# Reading the interface of a minibinder for an L,D-transpeptidase

The target was an L,D-transpeptidase family protein from Clostridia, possibly just one domain of it.

Target sequence: MMRGGMSITINLTQRRLYLYQGERLYNSYPIAIGKPSNPSPVGKWTIVNKVILDGKQVYGTRWLGLSKPNYGIHGTNNPSSIGKAVSLGCIRMYNHDIEAIFPVVTIGTEVEIISGAHGSGYPLPPYNPTTTPASNTNQGGGRTYTVQKGNTLWAIAKKLGISLQDLIKANPGINPDILYPGQVINLP

Starting 63-residue binder: PTREEIIEMIIKKAEGMNKDQIVELMNLAQGGTLSKEMKADHKAMKKKDQLKMLEAMLQWKFQ

This is the structural model for those sequences.
Amino acid sequence: MMRGGMSITINLTQRRLYLYQGERLYNSYPIAIGKPSNPSPVGKWTIVNKVILDGKQVYGTRWLGLSKPNYGIHGTNNPSSIGKAVSLGCIRMYNHDIEAIFPVVTIGTEVEIISGAHGSGYPLPPYNPTTTPASNTNQGGGRTYTVQKGNTLWAIAKKLGISLQDLIKANPGINPDILYPGQVINLP
Amino acid sequence: PTREEIIEMIIKKAEGMNKDQIVELMNLAQGGTLSKEMKADHKAMKKKDQLKMLEAMLQWKFQ
Repeated sequence: MMRGGMSITINLTQRRLYLYQGERLYNSYPIAIGKPSNPSPVGKWTIVNKVILDGKQVYGTRWLGLSKPNYGIHGTNNPSSIGKAVSLGCIRMYNHDIEAIFPVVTIGTEVEIISGAHGSGYPLPPYNPTTTPASNTNQGGGRTYTVQKGNTLWAIAKKLGISLQDLIKANPGINPDILYPGQVINLP
Repeated sequence: PTREEIIEMIIKKAEGMNKDQIVELMNLAQGGTLSKEMKADHKAMKKKDQLKMLEAMLQWKFQ
């Protein structure tokens, strides 16, 4: 297997950050993104600086600066904001999540920020649910499914005995024509 | 003097500045385009963390 360097893809529609090693998804994390009036900067960037902070202010415990001036990926002192479009454009992560990626993200790491459901063809290895464990229990309308190789939404719906339309409704912003292995989708 | 020595001199001088002055140096290091709201976020950091951020910004700017 050919080893590549680390890269990051941020999907603003999904409000998730995907960390790759070469073509393989290493892990993914929920994020906060820029509010509509201050959108996160779609495009291809790089990590240009890394700073450890004391965690007591809005940037939380870590800062990863982007090659887009004034933008970064950082922790937070307001964890309830994660999953929401509420920032001035920077990407927020839980402190424990950015602390996990900080050692393996280096200066020069590529960061692509996208706003559509379409990925750039990047692979999605298995989802790590460490950030949503309680919502994944079999207690009704909070269940998830991890996409397997060769899955389509239609095949998943048929396999699980659920309506395709209900599955699509449970996953707004997902591209129903393109699923990646390891991608997590919501079950109705 | 080397680029590293220049950065060290800037940081040492910045240690004597107030938070507003340090945020303006951060703004200049980033091309002068910080919004008022983003300056307020930078100002909320402790001065020690502001100086760490400034040093990191300067290292990128000069390299």

The site combined strand residues, including the target's V48, N49, V51 and W63, with loops carrying L53, D54, Q57, V58, Y59, N70 and L88. Binder helix 4 lay along the strands, helix 3 met the loops around Y59 and L88, and the end of helix 2 reached N70. All structures and outcomes here were computed, with nothing measured at the bench. Substitutions always refer to the binder.

## Helix 4 and the target's strands

In trial 1, E37R/K52Y/M57I came out far behind the starting design in the prediction. Binder E37 had rested against target L88, M57 had grazed target N49, and K52 had lain on target V51 while hydrogen bonding to the I52 backbone. The variant could not be placed reliably, so its contacts were unknown.

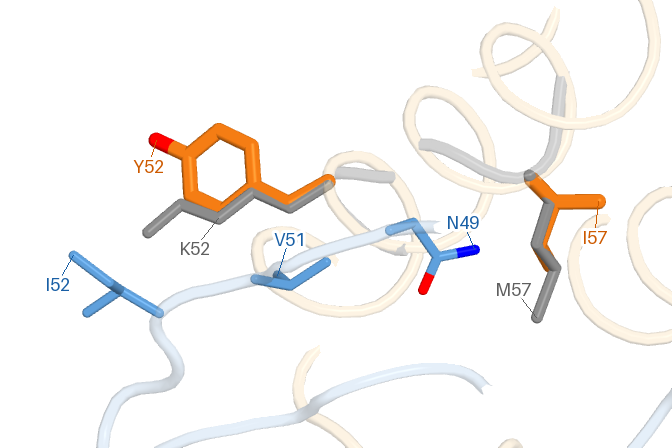
K52Y and M57I are overlaid on the starting pose, with old side chains gray, new ones orange, and target N49, V51 and I52 blue. These views use one predicted model apiece and draw its polar contacts as dashes; only those that persist from model to model count as bonds in the text.

Trial 2, E37I/K52T/M53Q, also finished far behind in the prediction, with no dependable pose. Binder M53 had nestled among target V51, L53 and W63. A polar amide may suit that greasy patch poorly, although the E37 and K52 side chains were replaced too.

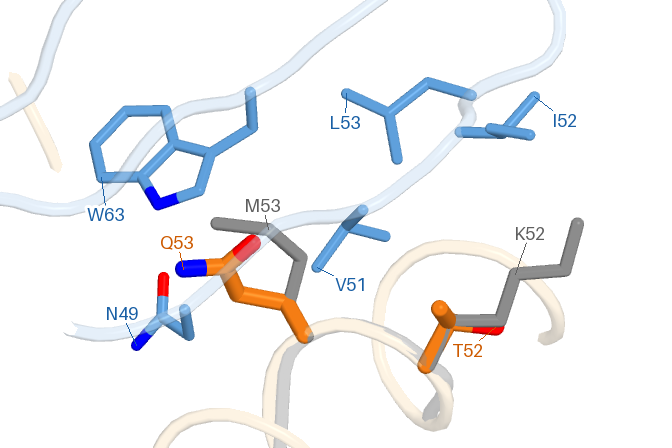
M53Q and K52T are overlaid on the starting pose by target N49, V51, I52, L53 and W63.

With K46S/M57F/K61Y, trial 3 came out ahead in the prediction and became the current lead. Binder F57 pressed against target N49 and W63, where methionine had only brushed N49. Serine gave up the K46 salt bridge to target D54, and position 61 made no lasting contact before or after. Elsewhere, binder Q30 lost its hydrogen bond to the target's N70 backbone. Aromatic packing against tryptophan was a plausible source of the gain, but was not isolated.

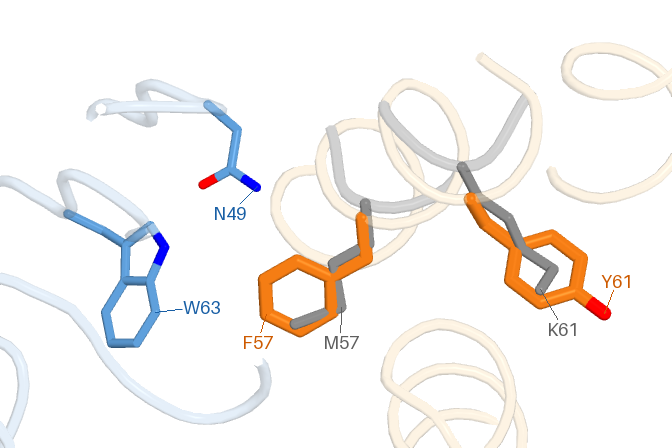
M57F and K61Y are shown with target N49 and W63.

## The central patch and its flanking loops

The prediction put trial 4, L34F/D49T/A56M, far behind the current lead. Binder L34 and A56 had touched target N70 and N49, respectively. Binder D49 had lain against target L53 and D54, hydrogen bonding to the D54 backbone despite their like charges. No trustworthy pose emerged to show which change mattered.

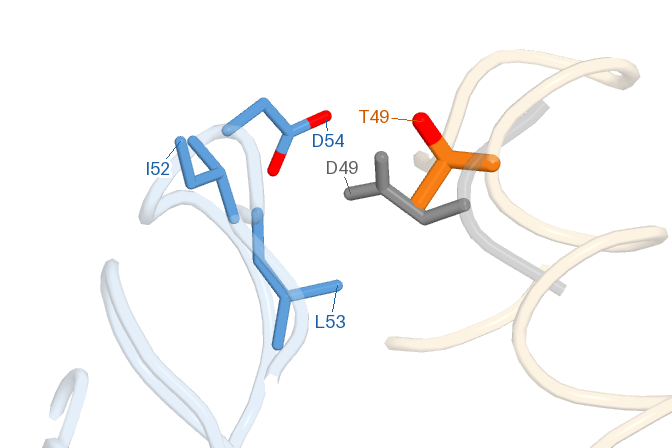
D49T is shown beside target I52, L53 and D54.

Trial 5 combined M38Q/S46H/A56N and fell far behind in the prediction. Binder M38 had leaned on target L88, whereas glutamine only skimmed it, suggesting that this leucine prefers a nonpolar partner. Binder H46 made only glancing contacts, and N56 added target V51 to its N49 contact.

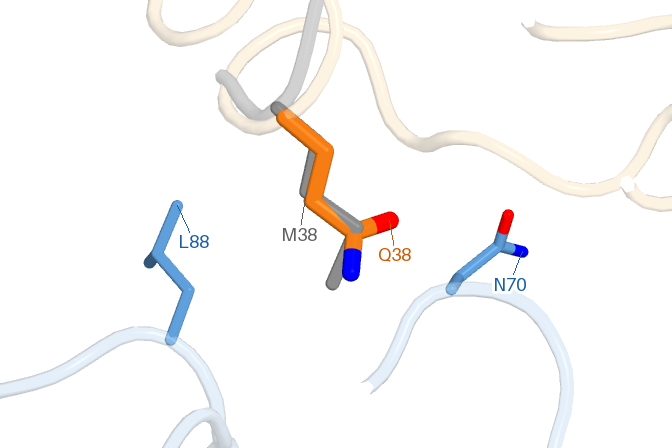
M38Q is shown with target N70 and L88.

Q30H/M53I/F57M, trial 6, landed far behind in the prediction. Binder H30 gained a backbone hydrogen bond to target N70, but the shorter, branched I53 lost target V51, and M57 surrendered the ring's contacts with target N49 and W63. Thinner packing over the strands probably outweighed the new bond.

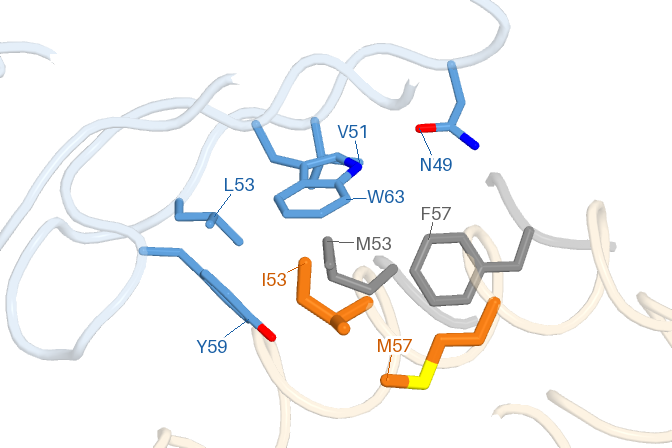
M53I and F57M are shown against target N49, V51, L53, Y59 and W63.

In trial 7, Q30Y/A44F/A56S came out behind in the prediction. Binder Y30 settled against target N70, F44 kept alanine's contact with target Q57, and S56 added a hydrogen bond to target N49. The cost may have arisen elsewhere: binder T33 lost its bond to target N70, while D41 and F57 lost target Y59 and W63, respectively.

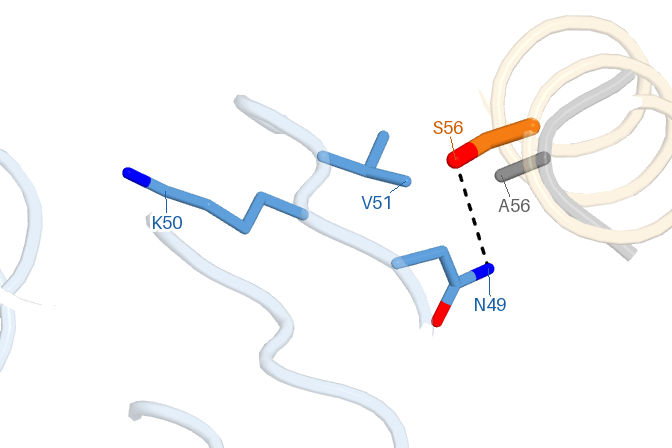
A56S is shown beside target N49, K50 and V51.

Trial 8, M38Q/M53I/A56S, was far behind in the prediction and had no credible pose. It replaced both the methionine on target L88 and the one in the patch around target W63, plausibly weakening separate hydrophobic footholds while also altering the residue facing target N49.

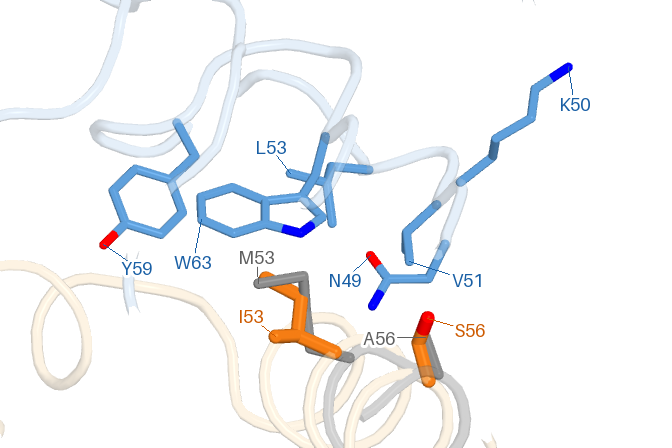
M53I and A56S are shown with target N49, K50, V51, L53, Y59 and W63.

For trial 9, D49Y/A56N/W60L, the prediction again left the variant far behind. The original binder residues had met target L53 and D54, N49, and V48, respectively. Tyrosine may have been unable to reproduce aspartate's hydrogen bond, but the binding arrangement was too uncertain to tell.

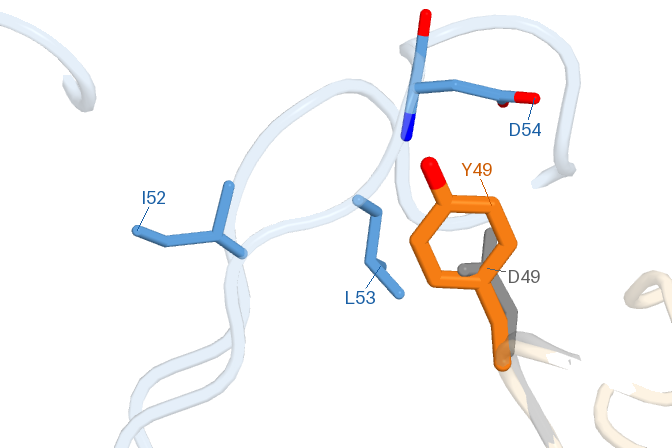
D49Y is shown beside target I52, L53 and D54.

D41E/M45L/A56L put trial 10 far behind in the prediction. Binder E41 added target L88 to its V58 and Y59 contacts, L45 stayed on target Y59, and L56 added target V51. Meanwhile, binder M53 lost V51 and D49 lost its packing against target D54. The bulkier residue at 56 may have displaced better contacts.

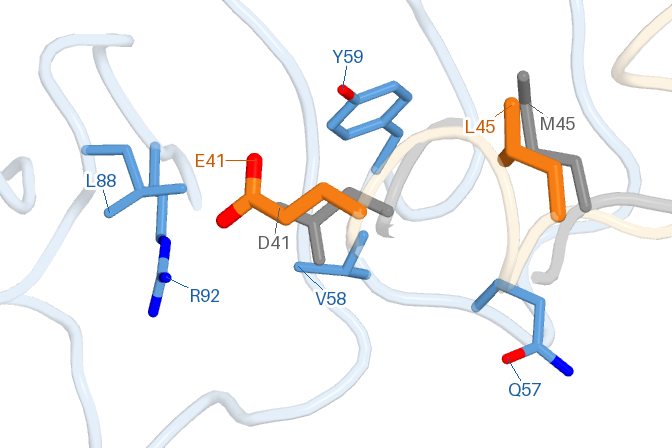
D41E and M45L are shown among target Q57, V58, Y59, L88 and R92.

## The two ends of helix 4 and neighboring helix 3

Trial 11, Q30L/A44K/W60Q, moved ahead in the prediction and became the current lead, keeping the trial 3 substitutions. Binder W60 had simply rested on target V48. In a shifted pose, Q60 touched target V48 and G65 and hydrogen bonded to N49, W63 and the backbones of L66 and Y71. An amide both donates and accepts hydrogen bonds, which likely suited this polar spot.

Binder L30 lay against target N70 and bonded to it through its own backbone, where glutamine had only grazed it, and K44 kept the contact with target Q57. Binder F57 gained target Y59, while T33, L34 and E37 lost their contacts. The credit belonged to the three substitutions together.

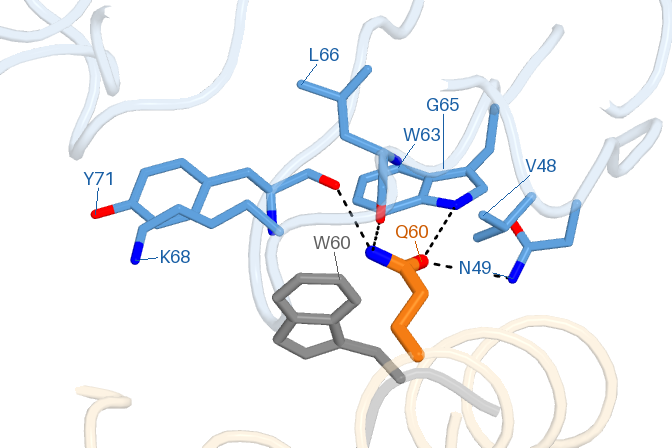
W60Q is shown in the new pose with the old binder overlaid, among target V48, N49, W63, G65, L66, K68 and Y71.

M45S/K52F/A56H left trial 12 far behind in the prediction, without a reliable pose. Binder M45 had spanned target Q57 and Y59, and the A56 backbone had bonded to target N49. Serine offers little packing surface, and phenylalanine could not replace lysine's side-chain bond to the target's I52 backbone, so either could have contributed.

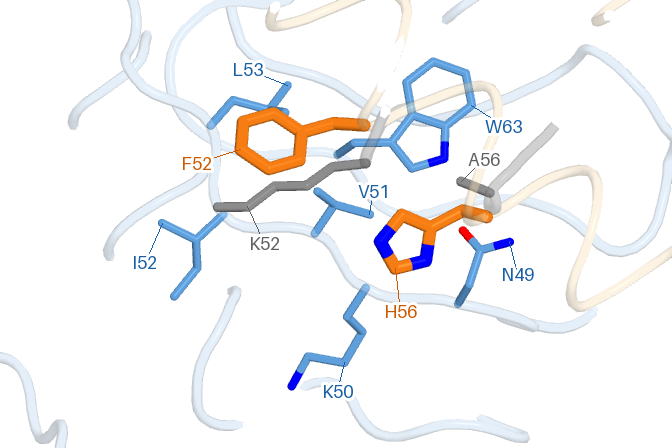
A56H and K52F are overlaid on the earlier pose by target N49, K50, V51, I52, L53 and W63.

Trial 13, D41E/F57V/Y61F, came out far behind in the prediction. Valine was apparently too short to fill the ring's place against target Y59 and W63. The pose shifted, with binder E41 meeting target V58 and L88, and T33 bonding to target N70 as L30 let go. Position 61 still had no steady partner.

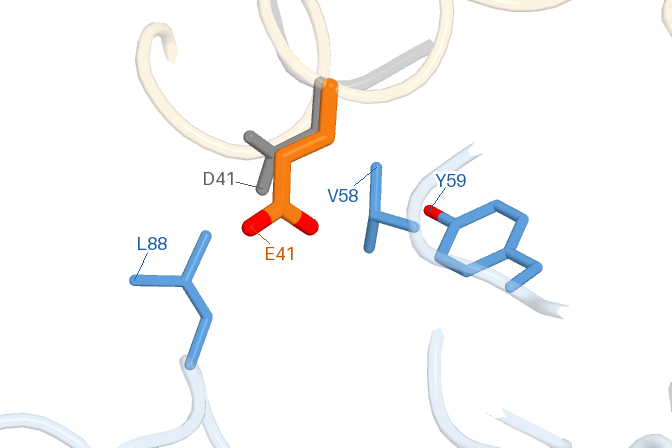
D41E is shown in the new pose with the old binder overlaid, near target V58, Y59 and L88.

In trial 14, L30F/Q60K/Q63F trailed far behind in the prediction. Binder K60 touched target V48 but made none of glutamine's hydrogen bonds, and F63 lost the bond to the target's S67 backbone. Binder F30 lay on target P69 and N70 without leucine's backbone bond. These polar losses probably outweighed the contacts regained by binder T33 and E37.

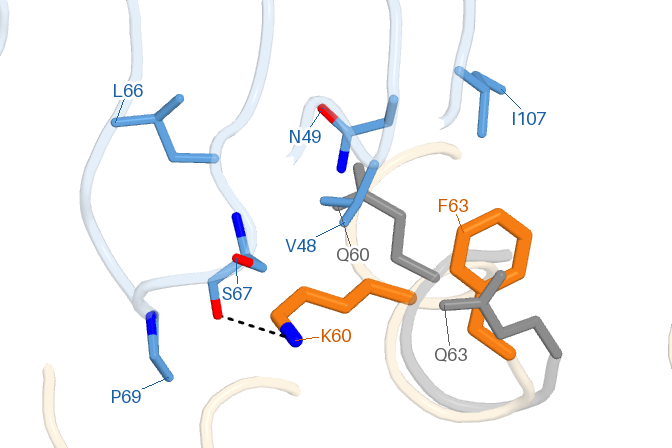
Q60K and Q63F are shown in the new pose with the old binder overlaid, near target V48, N49, L66, S67, P69 and I107.

The prediction placed D41H/K44A/M45L, trial 15, behind the current lead. Binder H41 reached target V58, Y59 and L88, L45 kept methionine's partners, and A44 only brushed target Q57. As the pose shifted, binder M38 left target L88, F57 left target Y59, and L30 lost its bond to target N70, perhaps cancelling the gains.

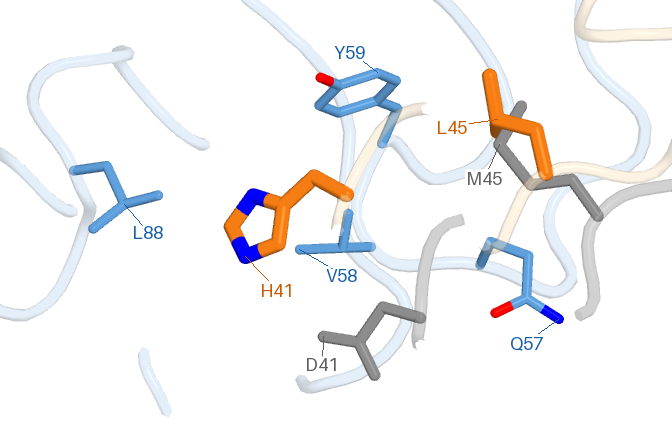
M45L and D41H are shown with target Q57, V58, Y59 and L88.

Trial 16, K44Q/M45H/D49H, ended far behind in the prediction. Binder K44 and M45 had covered target Q57, and D49 had bonded to the target's D54 backbone. Removing the like-charge pair did not rescue this combination, and no pose was dependable enough to explain why.

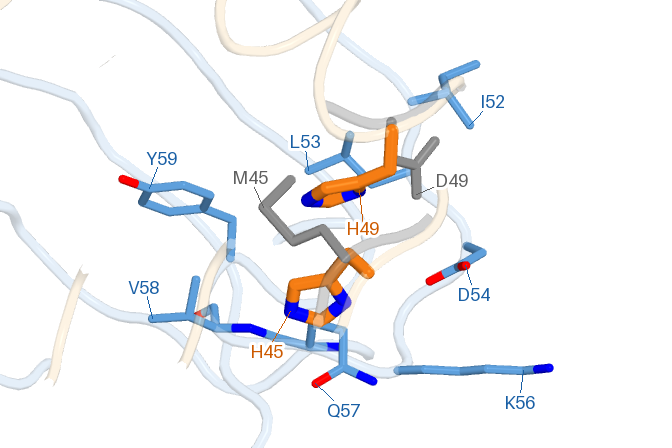
M45H and D49H are overlaid on the earlier pose by target I52, L53, D54, K56, Q57, V58 and Y59.

## What this target wants from a binder

The best design came from trial 11 and carried Q30L/A44K/K46S/M57F/W60Q/K61Y. It came out far ahead of the start in the prediction, with a confidently modelled interface.

Final sequence: PTREEIIEMIIKKAEGMNKDQIVELMNLALGGTLSKEMKADHKKMSKKDQLKMLEAFLQQYFQ

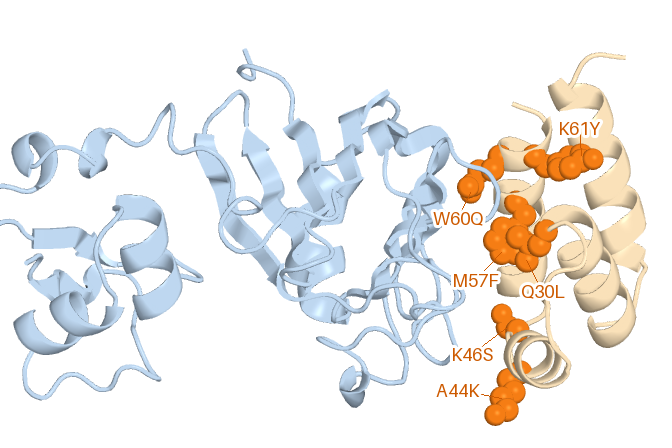
The final complex is shown with the target pale blue, the binder pale orange, and side chains that differ from the start as orange spheres.

The predictions favored a hydrophobic center, with flexible binder M53 and aromatic F57 covering the patch formed by target V51, L53, Y59 and W63. On the loops, they favored methionines at binder 38 and 45, leucine at 30 by target N70, and lysine at 44 along target Q57.

Around that center, they favored well-placed hydrogen bonds: binder Q60 by the target's strands, and D49, K52 and Q63 reaching the target backbone. Binder H42 and Q59 also bonded to target Y59 and N49, respectively, but were never varied.

Because substitutions always came in groups, the cautions remain inferences. The predictions argued against shrinking binder F57, making M38 polar, or replacing M45, M53 or Q60. Every variant that replaced D49 or K52 lost a reliable pose, and every one that enlarged A56 or D41 fell behind, even when it added contacts.